Engineer: The target is ribosomal RNA small subunit methyltransferase E from Oceanospirillales, possibly just one domain of it. Its sequence is: MPISRFHEAQPLAPGQTVDLSPETVQHIRALRLESGAAVVLFNGDGQDYQGELTLSGKKQATVAIKTEVAVESESPVAVRLGIGMSLGDRMEYAIQKATELGVLSITPLATERSELRLKGERAEKKQARWQQVAISAAEQCARARVPEVAPVQALADWLQTVPLTDLRLVLHHEHATRLQELPPPTAITALIGPEGGLSEQDLARAQAAGFTPVVLGPRVLRTETAPVALLSAVQALWGDY

The starting design is a helical minibinder of 79 residues: MSASSSHYSAGAAQDQAAMRILRLQLQALRQLAEALQEMLASGSVDDPADAREMIRIIARSQRRTRALLRRYRRRARAQ

Backbone model:
């Protein structure tokens, strides 16, 4: 039986017995695990913590941590995504799949054509939800590091924060370079527009910040498909495929 | 002994990769500025004030990129 992995947002170390969160206990009960079962915990530090489960009562469980193991599942190419915010489940899908494909970080962007307007407490709640999507995806795909989902940023502000040494890409259909024609990078920052695409002004801003327009084949990709295609190509060209 | 090529080679390879990307950026920014200048001269822009502001932003990006490239080139010459 494969050993189940669970995310726990707490310090973890061999020799400790830790209390599991209510969410993890609920998950363990759904999996019908019993006391004495071998389980793995991780908190995003790059380590898996192997231990033994003890159930106590209906909603309580502990894990006695025995060993830690470094997890070597991170891509050698750092990919940071800036994604124009989309409505509905499309943003969550993009985050989930980008995590599975080895993304380092994701920044939700307010662009001229973004329909979603988030400020204050609503922005914080949405970011927390999106971070939870990345955590759940890391749990399922066996990453021991969790991609950060950054706070929402305006595109113009985000462009000022991008490392100049990153290969800087913007997905765009016209006057675009093929990805394989670019110099091999160790780090990439990529901009993907919202469902309606980037406006002419936002595209010009990105290009003025040194972003190179790139195309991924001859067909127009939906916003939630674009991160999957980009990350797959990057991993095949320069990463861990 | 202190000139271990394996240590400096790893840092040198990363520095060379960074310099290639910085040169790509400068080339792309030059081409964009030239295109905007041509469009301004021919009257092909809808908003000339916006185009001129974009040219100023490009110039700022070029200055930052050149400064960083100079630092990498000095590091390479120091050895």
């Amino acid at each position: 039986m494969p050993i189940s992995r669970f995310h726990e947002a707490q310090p973890l170390a061999p020799g400790q017995t830790v209390d599991l969160s209510p969410e993890t206990v609920q998950h363990i009960r759904a999996l019908r695990l019993e006391s004495g079962a071998a389980v793995v915990l991780f908190n995003g530090d790059g380590q898996d913590y192997q231990g033994e489960l003890t159930l106590s009562g209906k909603k309580q469980a502990t894990v006695a941590i025995k060993t830690e193991v470094a997890v070597e599942s991170e891509s050698p190419v750092a990919v940071r995504l800036g994604i124009g915010m989309s409505l509905g489940d499309r943003m969550e899908y993009a985050i989930q799949k980008a995590t599975e494909l080895g993304v380092l970080s994701i920044t939700p962007l307010a662009t001229e054509r973004s329909e979603l307007r988030l400020k204050g407490e609503r922005a914080e709640k949405k970011q927390a939800r999106w971070q939870q999507v990345a955590i759940s995806a890391a749990e399922q795909c066996a990453r021991a590091r969790v991609p950060e989902v950054a706070p929402v940023q305006a595109l113009a502000d985000w462009l000022q924060t991008v490392p100049l040494t990153d290969l800087r890409l913007v997905l765009h259909h016209e006057h675009a370079t093929r990805l394989q024609e670019l110099p091999p990078p160790t780090a990439i920052t990529a901009l993907i527009g919202p469902e309606g695409g980037l406006s002419e002004q936002d595209l010009a801003r990105a290009q003025a910040a040194g972003f190179t327009p790139v195309v991924l084949g001859p067909r127009v990709l939906r916003t939630e498909t674009a991160p999957v295609a980009l990350l797959s190509a990057v991993q095949a060209l320069w990463g861990d495929y | 002994m202190s000139a271990s090529s394996s240590h400096y080679s790893a840092g040198a390879a990363q520095d060379q990769a960074a310099m290639r990307i910085l040169r790509l950026q400068l080339q792309a920014l030059r081409q964009l500025a030239e295109a905007l200048q041509e469009m301004l001269a021919s009257g092909s822009v809808d908003d000339p004030a916006d185009a001129r502001e974009m040219i100023r932003i490009i110039a700022r990006s070029q200055r930052r990129t050149r400064a960083l490239l100079r630092r990498y080139r000095r590091r390479a010459r120091a050895q």

Where on the target does it sit?

Analyst: On a patch that includes the loop and strand from L164 to R168, a proline-rich loop around P183, and a helix bearing A204, R205, Q207 and A208. Much of that surface is nonpolar, and the binder lays two helices against it. All structures and outcomes here are computed rather than measured, with each edit judged by how a model rates the predicted interface.

Engineer: The first step edits the binder from L to E at position 32, in its first helix. What happens?

Analyst: The calculation strongly disfavors it, so the starting design stays. L32 rests against the target's Q207 and A208, whereas with glutamate the model cannot place the binder reliably. A likely reason is that a carboxylate gives up water there and gets little back from an alanine methyl group.

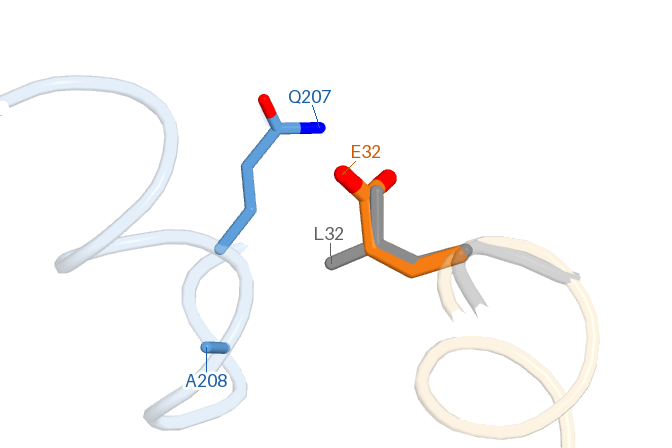
L to E at position 32, overlaid on the earlier pose beside Q207 and A208, with the old side chain gray, the new one orange and target residues blue. The close-ups each come from a single predicted structure, whose polar contacts are dashed; a bond that most other predictions lack is treated as absent in the text.

Engineer: What about L to F at position 24, on the same helix?

Analyst: That ranks far better and becomes the best design so far. Leucine reaches only the target's P183, while phenylalanine also meets L167 and L182, so the ring probably fills a hydrophobic hollow more completely. Nearby, the binder's R20 gains contact with P183 and P184, including a hydrogen bond to the P184 backbone, although its Q25 loses a hydrogen bond to the target's R168.

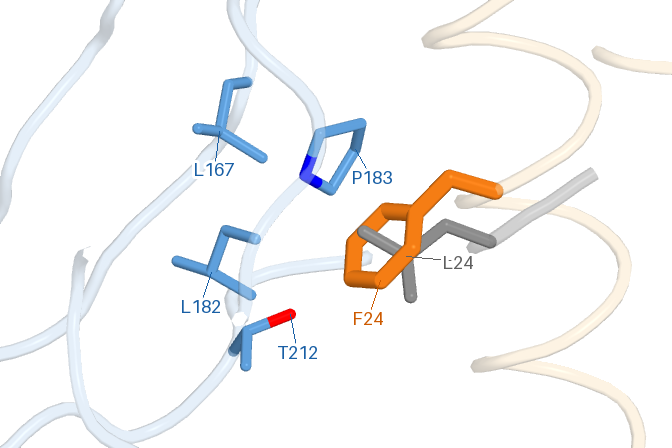
L to F at position 24, with the target's L167, L182, P183 and T212.

Engineer: With F24 in place, how does R to W at position 20 fare?

Analyst: It is expected to hurt, and arginine is kept. Tryptophan still lies against the target's P183 and P184, but the hydrogen bond to the P184 backbone is gone. That loss may contribute, or the rigid indole may simply fit poorly beside this loop.

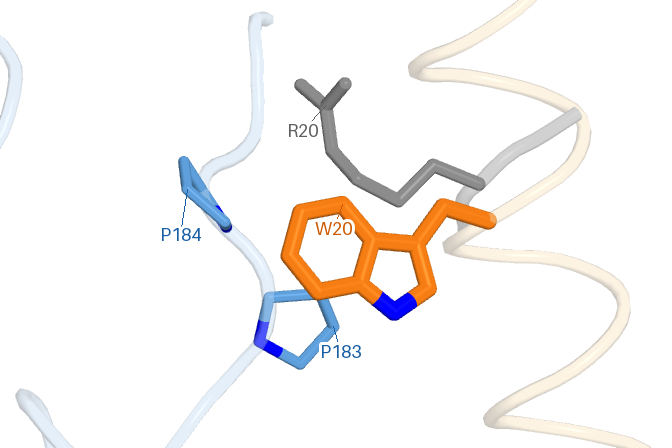
R to W at position 20, next to the target's P183 and P184.

Engineer: And L to F at position 32?

Analyst: This edit is computed to be favorable, and it joins F24 in the best design so far. In the preceding design, leucine touches just Q207, whereas phenylalanine spans A204, Q207 and A208 on the target helix. Alanines leave a low, nonpolar surface that a flat ring can plausibly cover well. Elsewhere, the binder's F24 adds the target's T212, and its Q25 gains a hydrogen bond to the R168 backbone.

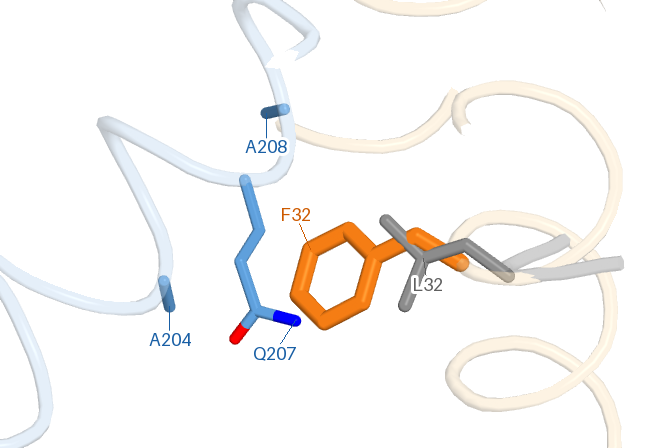
L to F at position 32, with the target's A204, Q207 and A208.

Engineer: The next step is Q to Y at position 25. How does it rank?

Analyst: Far worse, so glutamine stays. Q25 lies along the target's R168 and hydrogen bonds to the backbone of both R168 and G210. With tyrosine, no dependable binding arrangement emerges. A glutamine amide can donate and accept hydrogen bonds in a small space, and a bulky phenol presumably cannot reproduce that geometry.

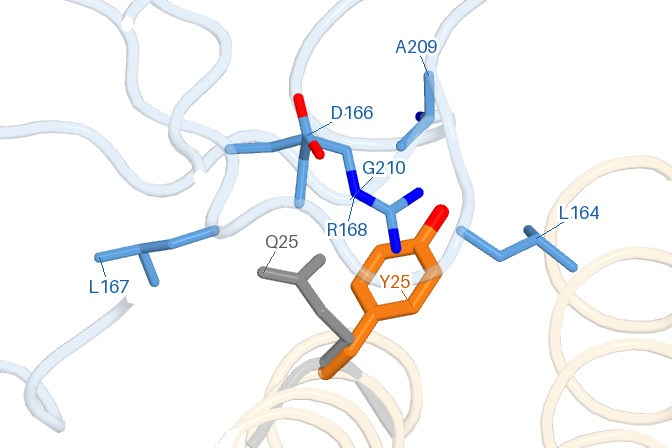
Q to Y at position 25, overlaid on the earlier pose near target residues including L167, R168 and G210.

Engineer: Suppose we combine I to D at position 21, F to Y at position 24 and M to S at position 54.

Analyst: The set is computed to be highly unfavorable and is dropped. Beforehand, the binder's I21 and F24 cover the target's L167 and its proline-rich loop, while M54, on the second helix, covers A204, R205 and A208. Afterward, the binder's position is uncertain. Each edit adds polarity to a largely nonpolar contact, which could explain the result, but none can be blamed individually.

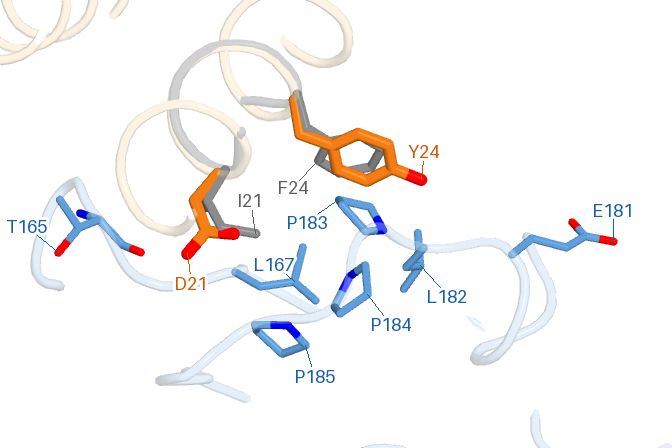
F to Y at position 24 and I to D at position 21, overlaid on the earlier pose near the target's L167, L182, P183 and P185.

Engineer: What does I to V at position 21 do alone?

Analyst: It ranks about the same, and isoleucine remains. Valine keeps the target's L167 and P185 but no longer reaches P183. A slightly shorter branched hydrocarbon apparently preserves the contacts that matter.

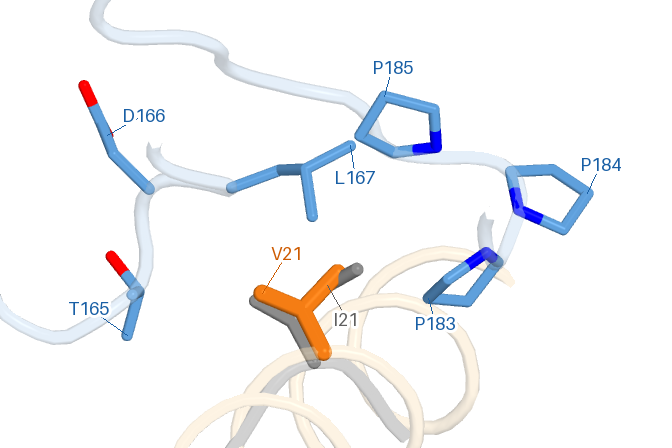
I to V at position 21, with target residues including L167, P183 and P185.

Engineer: How about F to W at position 24?

Analyst: The calculation disfavors it, so F24 is retained. Tryptophan meets the same target residues: L167, L182, P183 and T212. Meanwhile, the binder's Q25 loses its hydrogen bond to the R168 backbone, and its M54 loses A208. The larger ring may nudge the binder out of position, suggesting that this hollow suits something bigger than leucine but smaller than tryptophan.

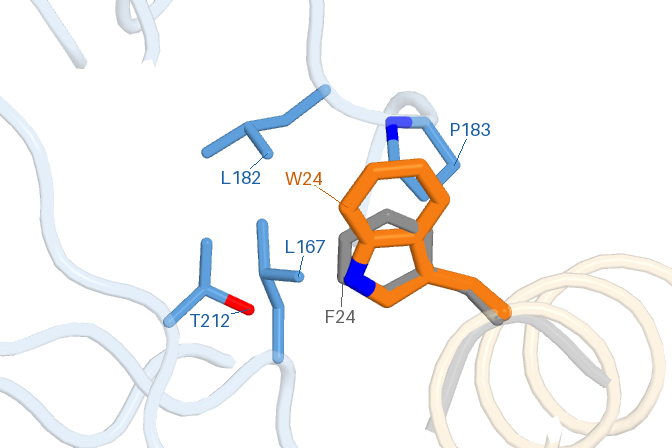
F to W at position 24, among the target's L167, L182, P183 and T212.

Engineer: Now take R to V at position 20, I to H at position 21 and R to V at position 64 together.

Analyst: They are expected to reduce affinity sharply, and none is carried forward. V20 loses arginine's hydrogen bond to the target's P184 backbone. H21 makes one there instead, but gives up L167. On the second helix, V64 still touches the target's L164. The binder's Q25 also loses its bonds to the R168 and G210 backbone. Those losses around the target strand may matter, though this step cannot separate the edits.

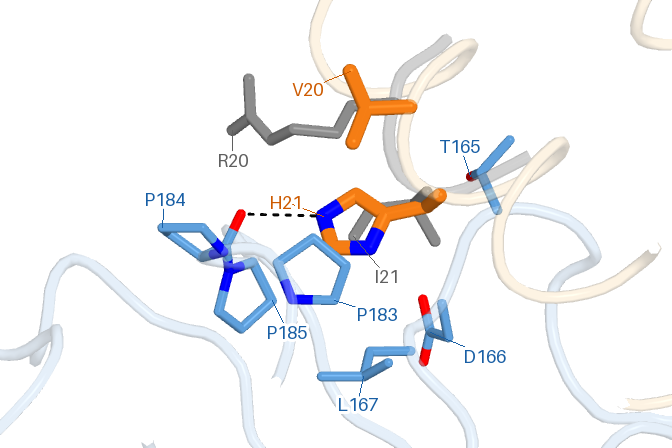
I to H at position 21 and R to V at position 20, near the target's L167, P183, P184 and P185.

Engineer: What comes of L to E at position 29, F to I at position 32 and M to G at position 54?

Analyst: That combination ranks far worse and is set aside. L29 had touched the target's G210, while F32 and M54 covered the helix around A204 and A208. None of the replacements holds a consistent contact. Stripping nonpolar cover from this side is a plausible cause, and glycine may also weaken the binder's helix, but the individual shares are unknown.

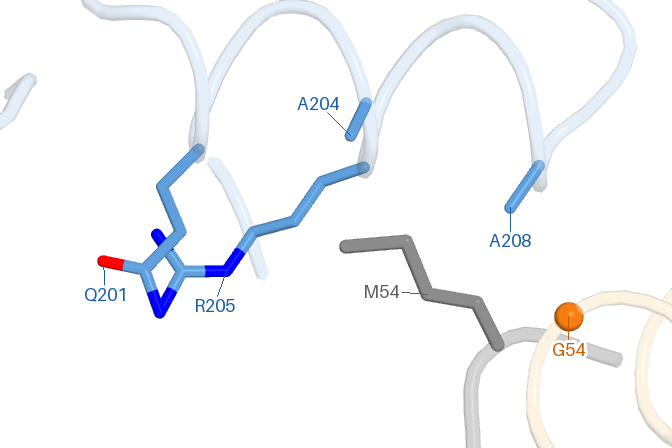
M to G at position 54, opposite the target's Q201, A204, R205 and A208.

Engineer: And I to W at position 21?

Analyst: It is strongly disfavored by the calculation, leaving I21 in place. Tryptophan keeps the target's L167 and P183 but loses P185, and the binder's R20 comes away from P183 and P184. Since valine is tolerated here, excess bulk seems the likely problem: the indole may crowd the proline-rich loop.

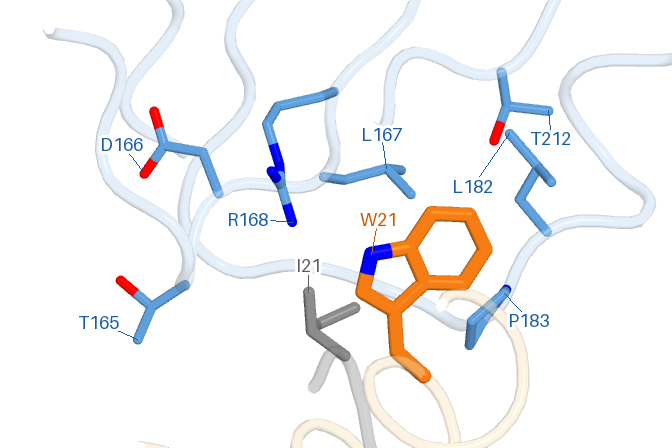
I to W at position 21, with target residues including L167, L182 and P183.

Engineer: On the second helix, what does T to E at position 65 bring?

Analyst: Essentially no change in rank, so threonine stays. T65 only grazes the target's L164, while glutamate forms a salt bridge with R168. However, the binder's Q25 loses its bond to the R168 backbone. The changes may offset each other, and salt bridges exposed to water often add little.

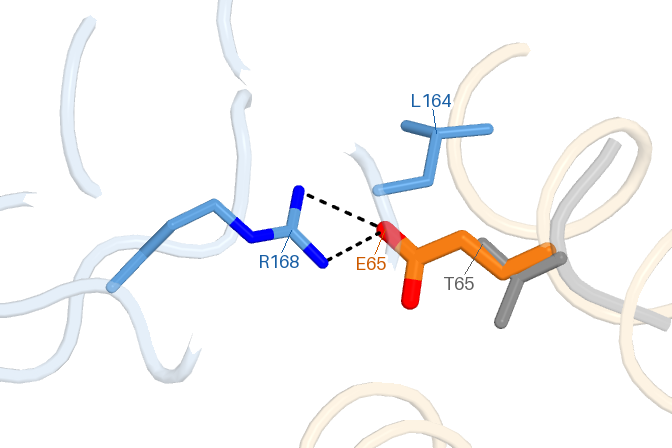
T to E at position 65, near the target's L164 and R168.

Engineer: How does F to Y at position 32 compare?

Analyst: It is computed to be about neutral, and F32 is kept. Tyrosine covers the same A204, Q207 and A208 on the target. The ring seems to do the work, with the added hydroxyl perhaps remaining in water.

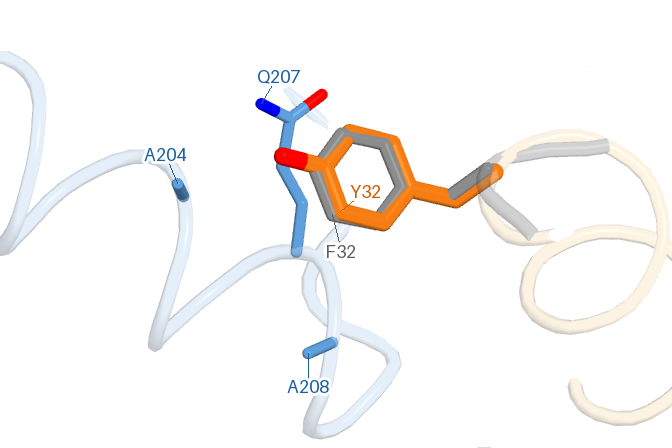
F to Y at position 32, against the target's A204, Q207 and A208.

Engineer: Consider A to R at position 35, M to V at position 54 and I to T at position 58.

Analyst: Together they rank better, and all enter the best design so far. R35 brushes the target's Q207, where alanine had no lasting contact. V54 keeps A204 but lets go of R205 and A208, and T58 touches A208 as isoleucine did. The binder's L29 and I57 gain A208, and its S61 hydrogen bonds to that residue's backbone, though Q25 loses its bond to the R168 backbone. Smaller side chains may let the binder settle around the target helix, but no single edit can take the credit.

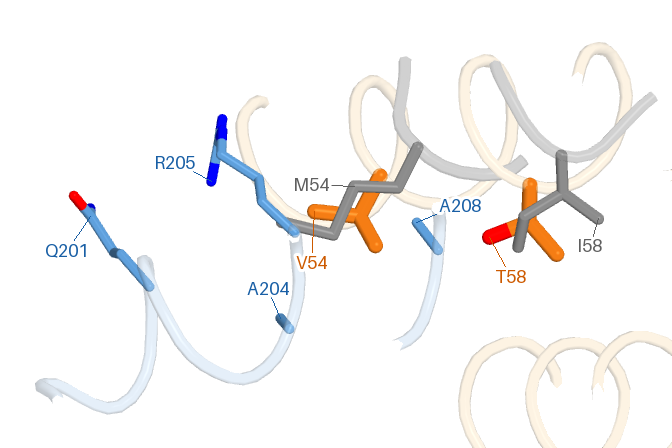
M to V at position 54 and I to T at position 58, facing the target's Q201, A204, R205 and A208.

Engineer: From there, what about Q to R at position 14?

Analyst: The ranking barely moves, and the edit is not adopted. Neither side chain makes a persistent contact with the target, so the added charge probably has nothing to act on.

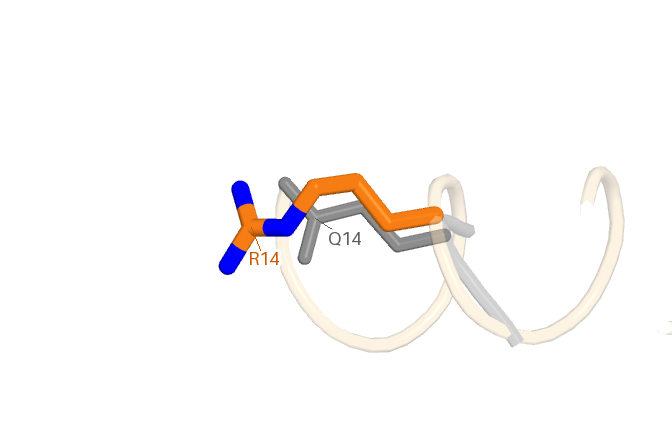
Q to R at position 14, with no target residue close enough to be drawn.

Engineer: And R to A at position 20?

Analyst: It is expected neither to help nor to hurt, so arginine stays. In this design R20 only skims the target's P183 and P184, and alanine makes no regular contact. Arginine thus looks dispensable here, which hints that tryptophan's earlier penalty involved bulk, although the surrounding design differed.

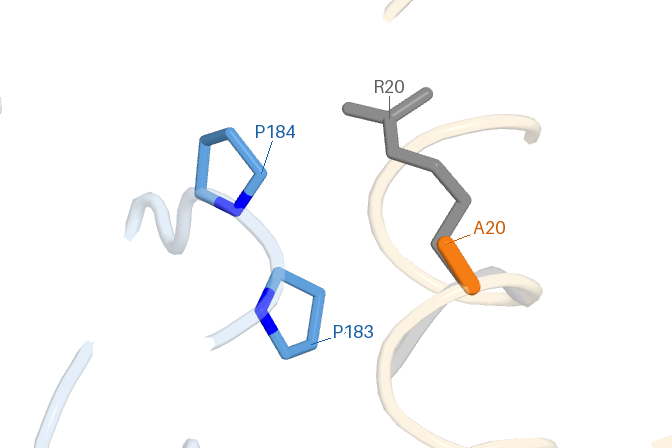
R to A at position 20, beside the target's P183 and P184.

Engineer: Which design comes out best overall?

Analyst: The one carrying F24, F32, R35, V54 and T58. It ranks far better than the start, and its interface is predicted with confidence. Its sequence is: MSASSSHYSAGAAQDQAAMRILRFQLQALRQFAERLQEMLASGSVDDPADAREVIRITARSQRRTRALLRRYRRRARAQ

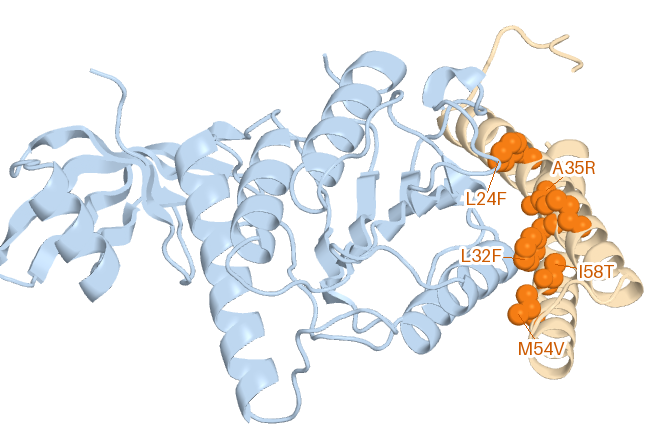
The whole final complex, with the target pale blue, the binder pale orange and side chains that differ from the start as orange spheres.

Engineer: So what does this target want from a binder?

Analyst: The predictions favor two aromatic anchors on the binder's first helix: phenylalanine at position 24, among the target's L167, L182, P183 and T212, and phenylalanine or tyrosine at position 32, over A204, Q207 and A208. They favor a compact branched residue, isoleucine or valine, at position 21, and glutamine at position 25 to reach the target's backbone at G210.

On the second helix, the favored design sets V54, I57, T58 and S61 against the target's A204 and A208, with D50 forming a salt bridge to R205. V54 and T58 are supported only as a package with R35.

The calculations disfavor tryptophan at positions 20, 21 and 24, tyrosine at 25, glutamate at 32, and making several nonpolar contacts polar at once. Extra charge at position 14 or 65 brings no predicted gain.